The starting design is a 63-residue minibinder that sits along an exposed strand of its target, dUTP diphosphatase.

Target sequence: MATALEALLVYRLGEQGRLPEQLGTSGIYTLFSPIDFVVPPNGAAIIYLQIRIAIPDAYVGQLGSLREQVRDGVFVGAEYLDSSVTSELKVLLFNHSPYFYQGNAGDAVARLKLTRVFYPSVQEATIV

Starting design: MKMLISFGNLSIIFDENGNPLSAFDFKEGKDKELTDEDKKKILEEFAKELDEFPERVKKLLKQ

All structures and binding effects described here are computed, and none has been measured in an experiment.

The binder's first strand pairs with the target through backbone hydrogen bonds, from Leu4 to target Asp36 and Val38, and from Ser6 to target Val38. On one side of this pairing, binder Ser11, Phe24, Phe26 and Asp31 meet the target strand running from Ala44 to Tyr48. On the other, binder Phe53, Pro54, Arg56 and Val57 cover the surface around target Val38 and Phe100.

## Mutant 1: F26S

Compared with the starting design, the binder carrying F26S shows a large loss of predicted affinity. Binder Phe26 reaches from a loop onto a hydrophobic patch made of target Ala44, Ala45, Ile46 and Leu92. With serine there, the binder cannot be placed reliably, probably because so small and polar a side chain leaves the patch uncovered.

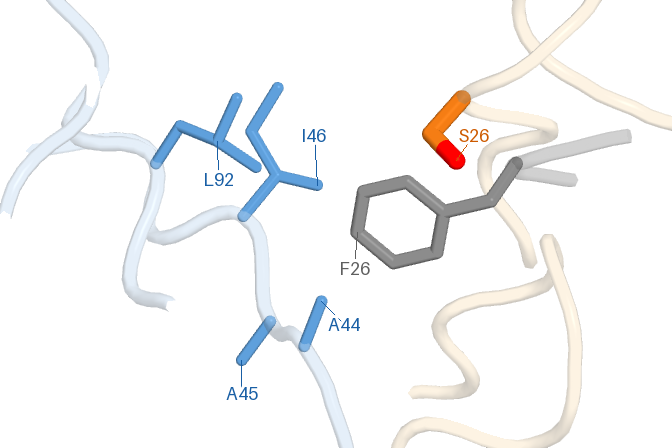
F26S is overlaid on the earlier pose, with the old side chain gray, the new one orange, and target Ala44, Ala45, Ile46 and Leu92 blue. These views use one predicted model apiece and draw its polar contacts as dashes; the text follows the consensus of the predictions, so the two can differ.

## Mutant 2: P54I

Introduced into the binder, P54I severely compromises the computed affinity. Binder Pro54 lies in a loop against target Val38, Phe100 and Gln102, and the mutant has no dependable bound arrangement. Isoleucine is also hydrophobic, so what goes missing may be proline's compact ring and its restraint on the backbone.

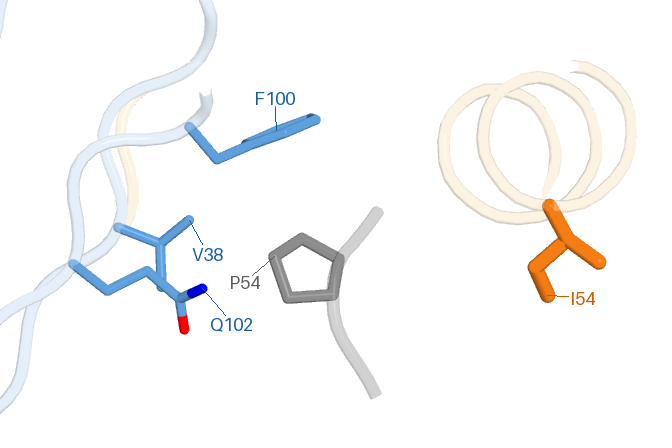
P54I is laid onto the earlier pose beside target Val38, Phe100 and Gln102.

## Mutant 3: I5L

Swap in I5L and the design is predicted to bind far more weakly. Binder Ile5 sits in the pairing strand and rests on target Val38, whereas with leucine the binder's placement becomes uncertain. Isoleucine branches at its beta carbon, a shape that favors strands, and moving the branch outward may unsettle the pairing.

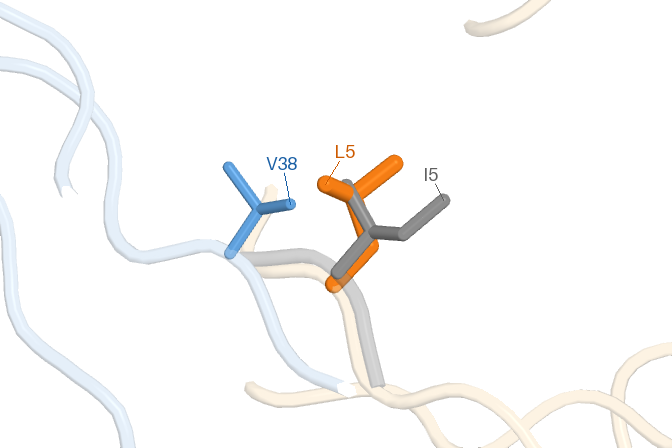
I5L is shown with target Val38.

## Mutant 4: K2H

K2H yields a binder modelled as roughly equivalent to the starting design. Binder Lys2, just ahead of the first strand, leans on target Ile35, while histidine only grazes Ile35 and Asp36. That packing seems to contribute little, and the edit is not kept.

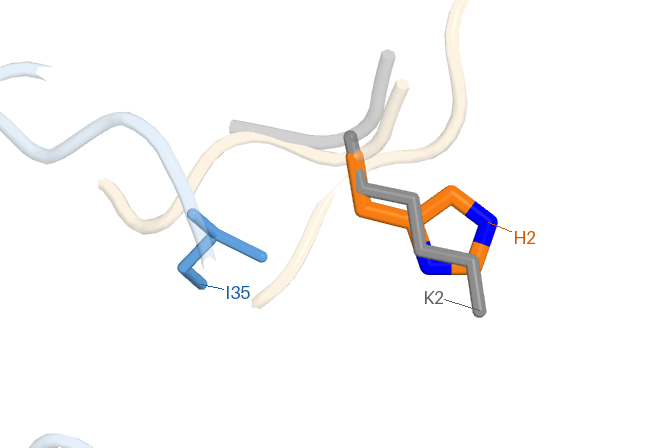
K2H appears next to target Ile35.

## Mutant 5: S6E

Relative to the starting design, the S6E mutant shows a steep drop in predicted affinity. Besides pairing with target Val38, binder Ser6 fits against Val39 and hydrogen-bonds to the backbone of Ala44. No convincing complex emerges with glutamate, which is probably too long for this spot and would bring a charge that is costly to bury.

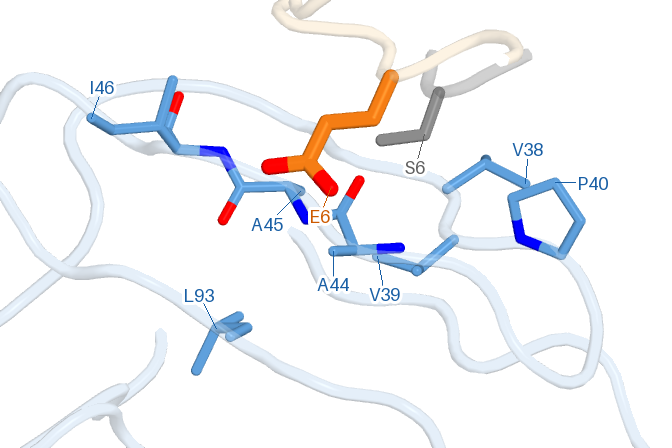
S6E is superimposed on the earlier pose among target residues including Val38, Val39, Pro40 and Ala44.

## Mutant 6: E52K

Introducing E52K improves the predicted affinity. Binder position 52 lies in the first helix, and glutamate and lysine alike only brush target Phe100, so the contacts do not explain the gain. Reversing the charge might alter longer-range electrostatics or suit the end of the helix. This mutant becomes the best design so far, and E52K is carried forward.

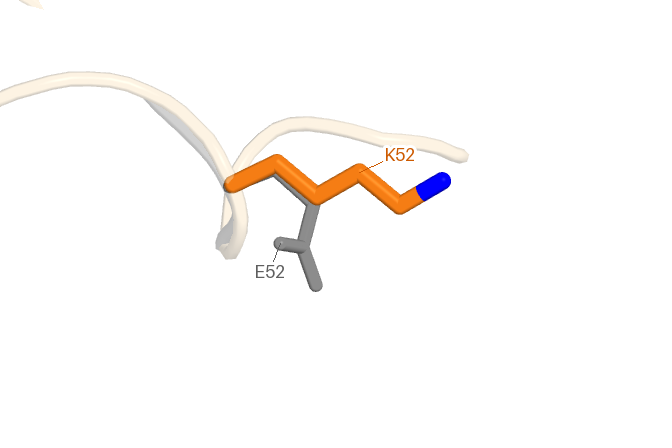
E52K is shown with no target residue near enough to draw.

## Mutant 7: L4K

Swap in L4K and the binder ends up much weaker in the prediction than the best design so far. Binder Leu4 pairs with the target through its backbone while its side chain nestles among target Ile35, Phe37 and Ile47. The mutant finds no well-defined position, plausibly because lysine puts a charge into this hydrophobic cluster at the heart of the pairing.

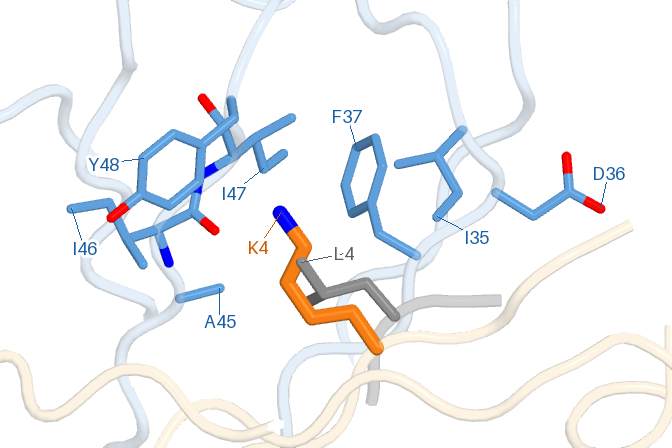
L4K is laid onto the earlier pose, with nearby target residues including Ile35, Phe37 and Ile47.

## Mutant 8: I13L

Applied to the best design so far, I13L yields a binder computed to be looser. Binder Ile13, in the second strand, presses on target Ile35, which leucine scarcely reaches. Binder Lys2 also loses its contact with Ile35, while binder Met1 gains one with target Asp36. The new contact apparently does not make up for poorer coverage of Ile35.

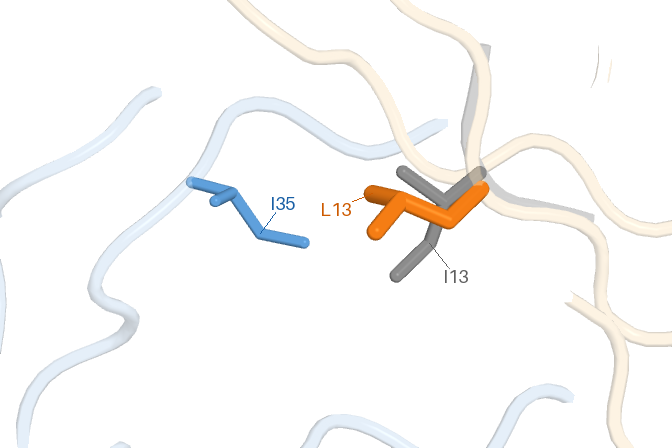
I13L is shown beside target Ile35.

## Mutant 9: I5R

Against the best design so far, the binder carrying I5R shows a large predicted loss of affinity. Where binder Ile5 offers target Val38 a compact hydrophobic surface, arginine is long and charged, and the bound arrangement becomes unreliable. Like leucine, it lacks the beta branch that may steady this strand.

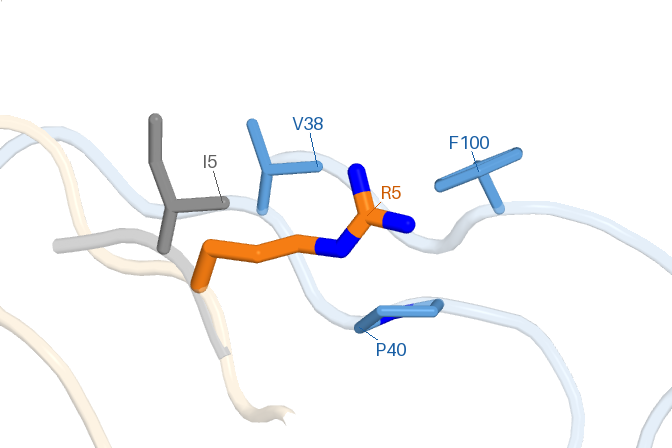
I5R is overlaid on the earlier pose near target Val38, Pro40 and Phe100.

## Mutant 10: S11I

Placed in the binder, S11I sharply reduces the expected affinity. Binder Ser11, in the second strand, hydrogen-bonds to the backbone of target Ile46, and the mutant has no trustworthy fit on the target. Isoleucine removes the hydroxyl and adds bulk, and either change could be responsible.

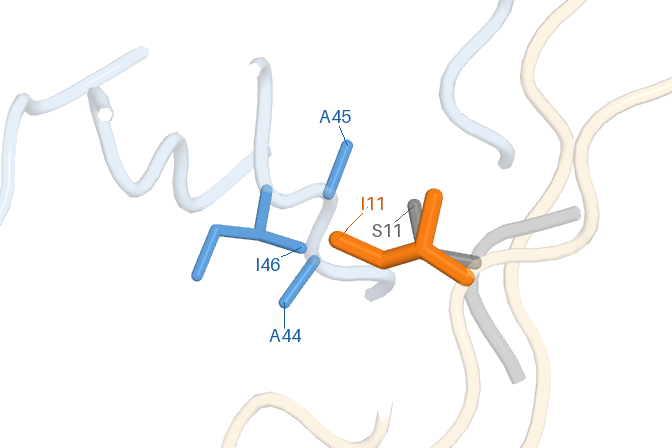
S11I is superimposed on the earlier pose alongside target Ala44, Ala45 and Ile46.

## Mutant 11: F53L

Swap in F53L and the result is a weaker predicted binder. Binder Phe53, in the loop between the helices, spans target Pro40 and Phe100, but leucine keeps only Phe100. Binder Pro54 also comes away from target Val38, although binder Ser6 picks up Pro40. The smaller side chain seems unable to bridge this surface as an aromatic ring does.

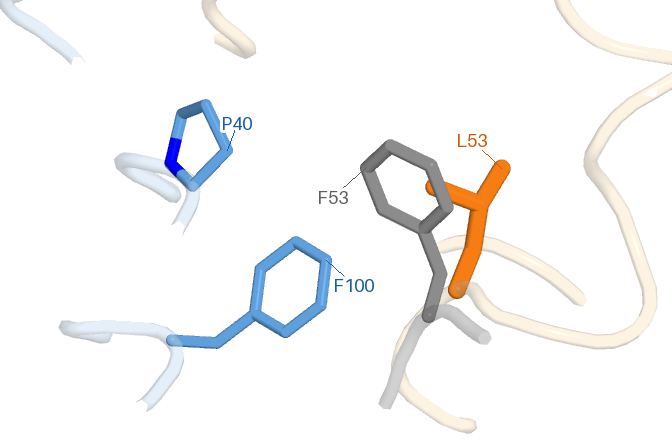
F53L is shown with target Pro40 and Phe100.

## Mutant 12: R56Q

R56Q yields a looser binder in the calculation. From the second helix, binder Arg56 forms a salt bridge with target Asp36, lies against Val38 and hydrogen-bonds to Asn104. Glutamine merely skims target Asp36, Gln102 and Asn104, and binder Phe53 loses target Pro40. Both the reach and the charge of arginine appear to matter.

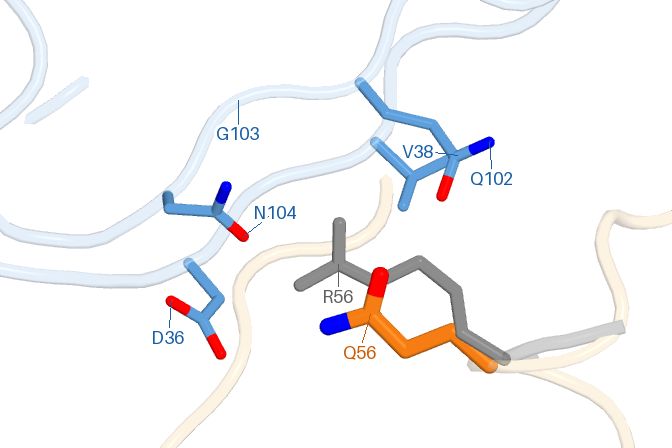
R56Q appears with target Asp36, Val38, Gln102, Gly103 and Asn104.

## Mutant 13: K2L

Compared with the best design so far, the K2L mutant loses predicted affinity. The packing of binder Lys2 on target Ile35 gives way to a backbone hydrogen bond with target Asp36. Histidine gave up most of that packing without a clear penalty, so the contacts alone do not account for the loss. This position may simply prefer a polar side chain.

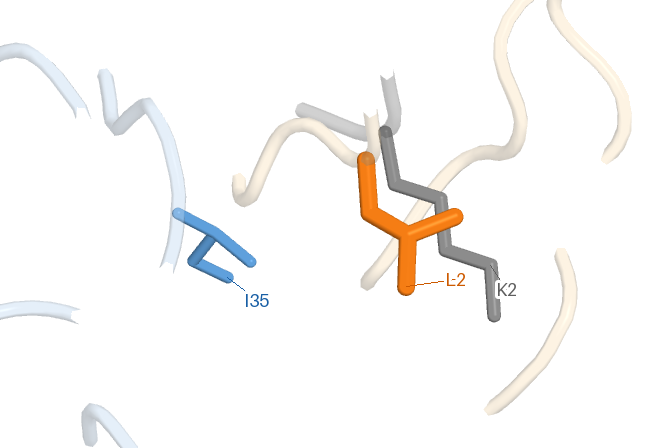
K2L is shown next to target Ile35.

## Mutant 14: I5K

Introduced into the binder, I5K badly compromises the modelled affinity. With lysine in place of the binder isoleucine that rests on target Val38, no credible complex is found. Hydrophobic leucine fares poorly here too, which points to the loss of isoleucine's shape more than to the added charge.

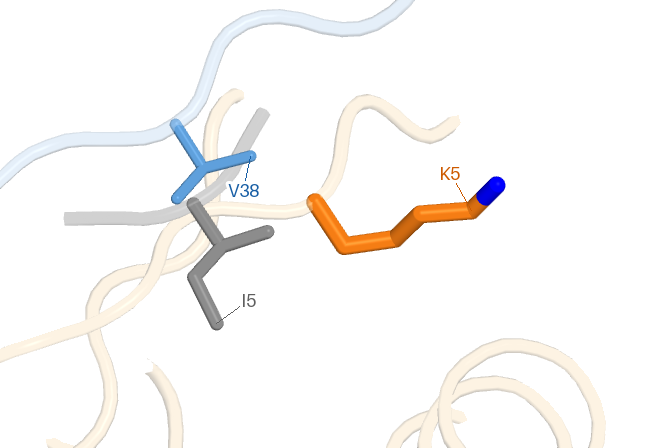
I5K is laid onto the earlier pose beside target Val38.

## Mutant 15: F53W

Swap in F53W and the design is predicted to bind more strongly. Binder Trp53 keeps phenylalanine's contacts with target Pro40 and Phe100 and extends to Val38, while binder Ile5 no longer packs there. Together with the leucine result, this suggests that the surface rewards a broad aromatic side chain. F53W joins E52K in the best design so far.

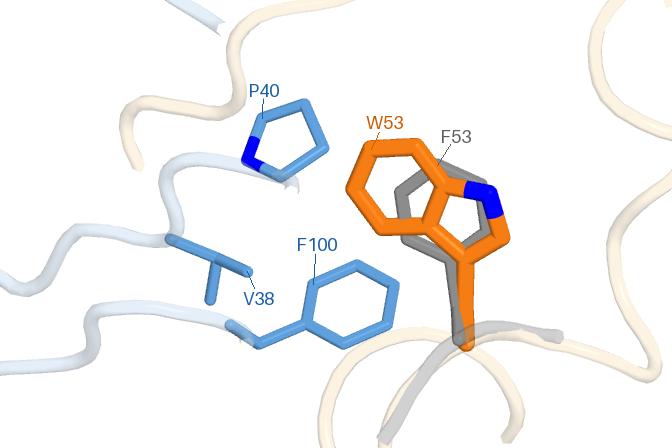
F53W is shown with target Val38, Pro40 and Phe100.

## Mutant 16: P54L

P54L, applied to this binder, yields far looser predicted binding. Binder Pro54 now rests on target Phe100 and Gln102, and leucine leaves the binder's position unresolved. As with isoleucine, a likely reason is that proline shapes the loop that presents the neighboring aromatic residue.

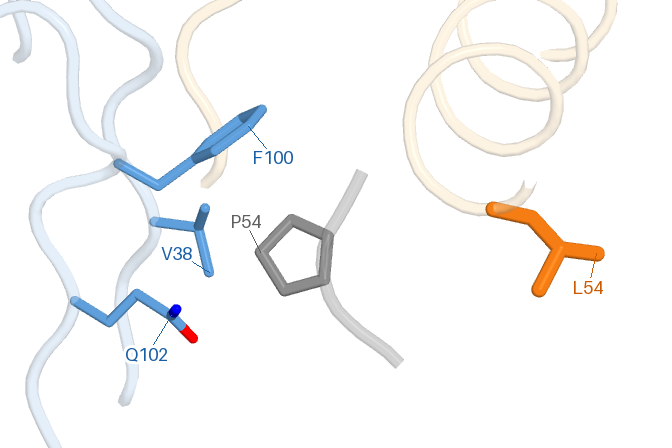
P54L is overlaid on the earlier pose near target Val38, Phe100 and Gln102.

## Mutant 17: R56F

Next to the best design so far, the binder carrying R56F shows a large loss of computed affinity. Phenylalanine lies against target Val38 and Gln102 but cannot reproduce arginine's salt bridge to Asp36 or hydrogen bond to Asn104. Binder Pro54 also loses target Gln102, and binder Val57 loses target Val38. The ring seems to take over its neighbors' contacts while sacrificing the polar ones.

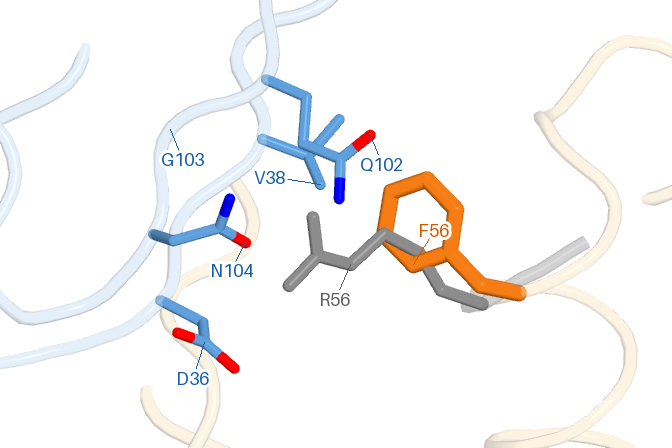
R56F appears with target Asp36, Val38, Gln102, Gly103 and Asn104.

## What the target asks of a binder

The best design overall carries E52K and F53W. It is predicted to bind better than the starting design, and its interface is modelled with confidence.

Final design: MKMLISFGNLSIIFDENGNPLSAFDFKEGKDKELTDEDKKKILEEFAKELDKWPERVKKLLKQ

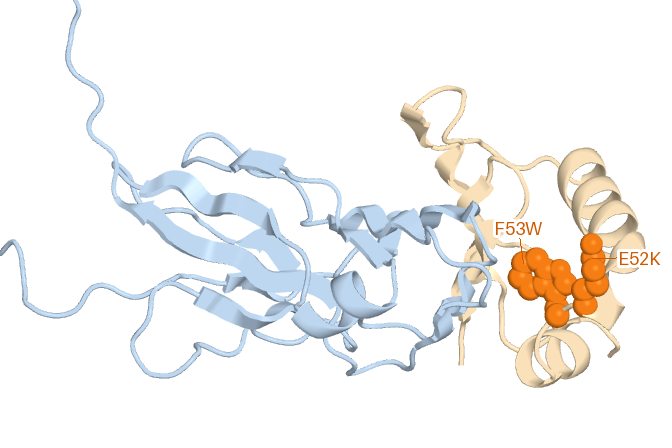
The final complex shows the target in pale blue and the binder in pale orange, with the side chains changed by E52K and F53W as orange spheres.

The predictions favor a binder strand that pairs with target Asp36 and Val38, with hydrophobic cover beside it. Binder Leu4 fills the cluster of target Ile35, Phe37 and Ile47, binder Ile13 also covers Ile35, and binder Phe26 lies over the patch around target Ile46 and Leu92. At binder positions 6 and 11, which approach the target backbone, the preference is for small, hydrogen-bonding serine.

Across the pairing, they favor a large aromatic residue at binder position 53 to span target Val38, Pro40 and Phe100, and arginine at 56 to engage target Asp36 and Asn104. Lysine is preferred to glutamate at binder position 52, for reasons the contacts leave open, and position 2 accepts lysine or histidine better than leucine.

The predictions argue against a charge at binder position 4, a small polar residue at 26, bulk at 6 or 11, a smaller side chain at 53 and a neutral one at 56. They also favor leaving binder Ile5 and Pro54 in place, since even hydrophobic substitutes carry a large predicted cost, probably because these residues support the shape of the strand and the loop.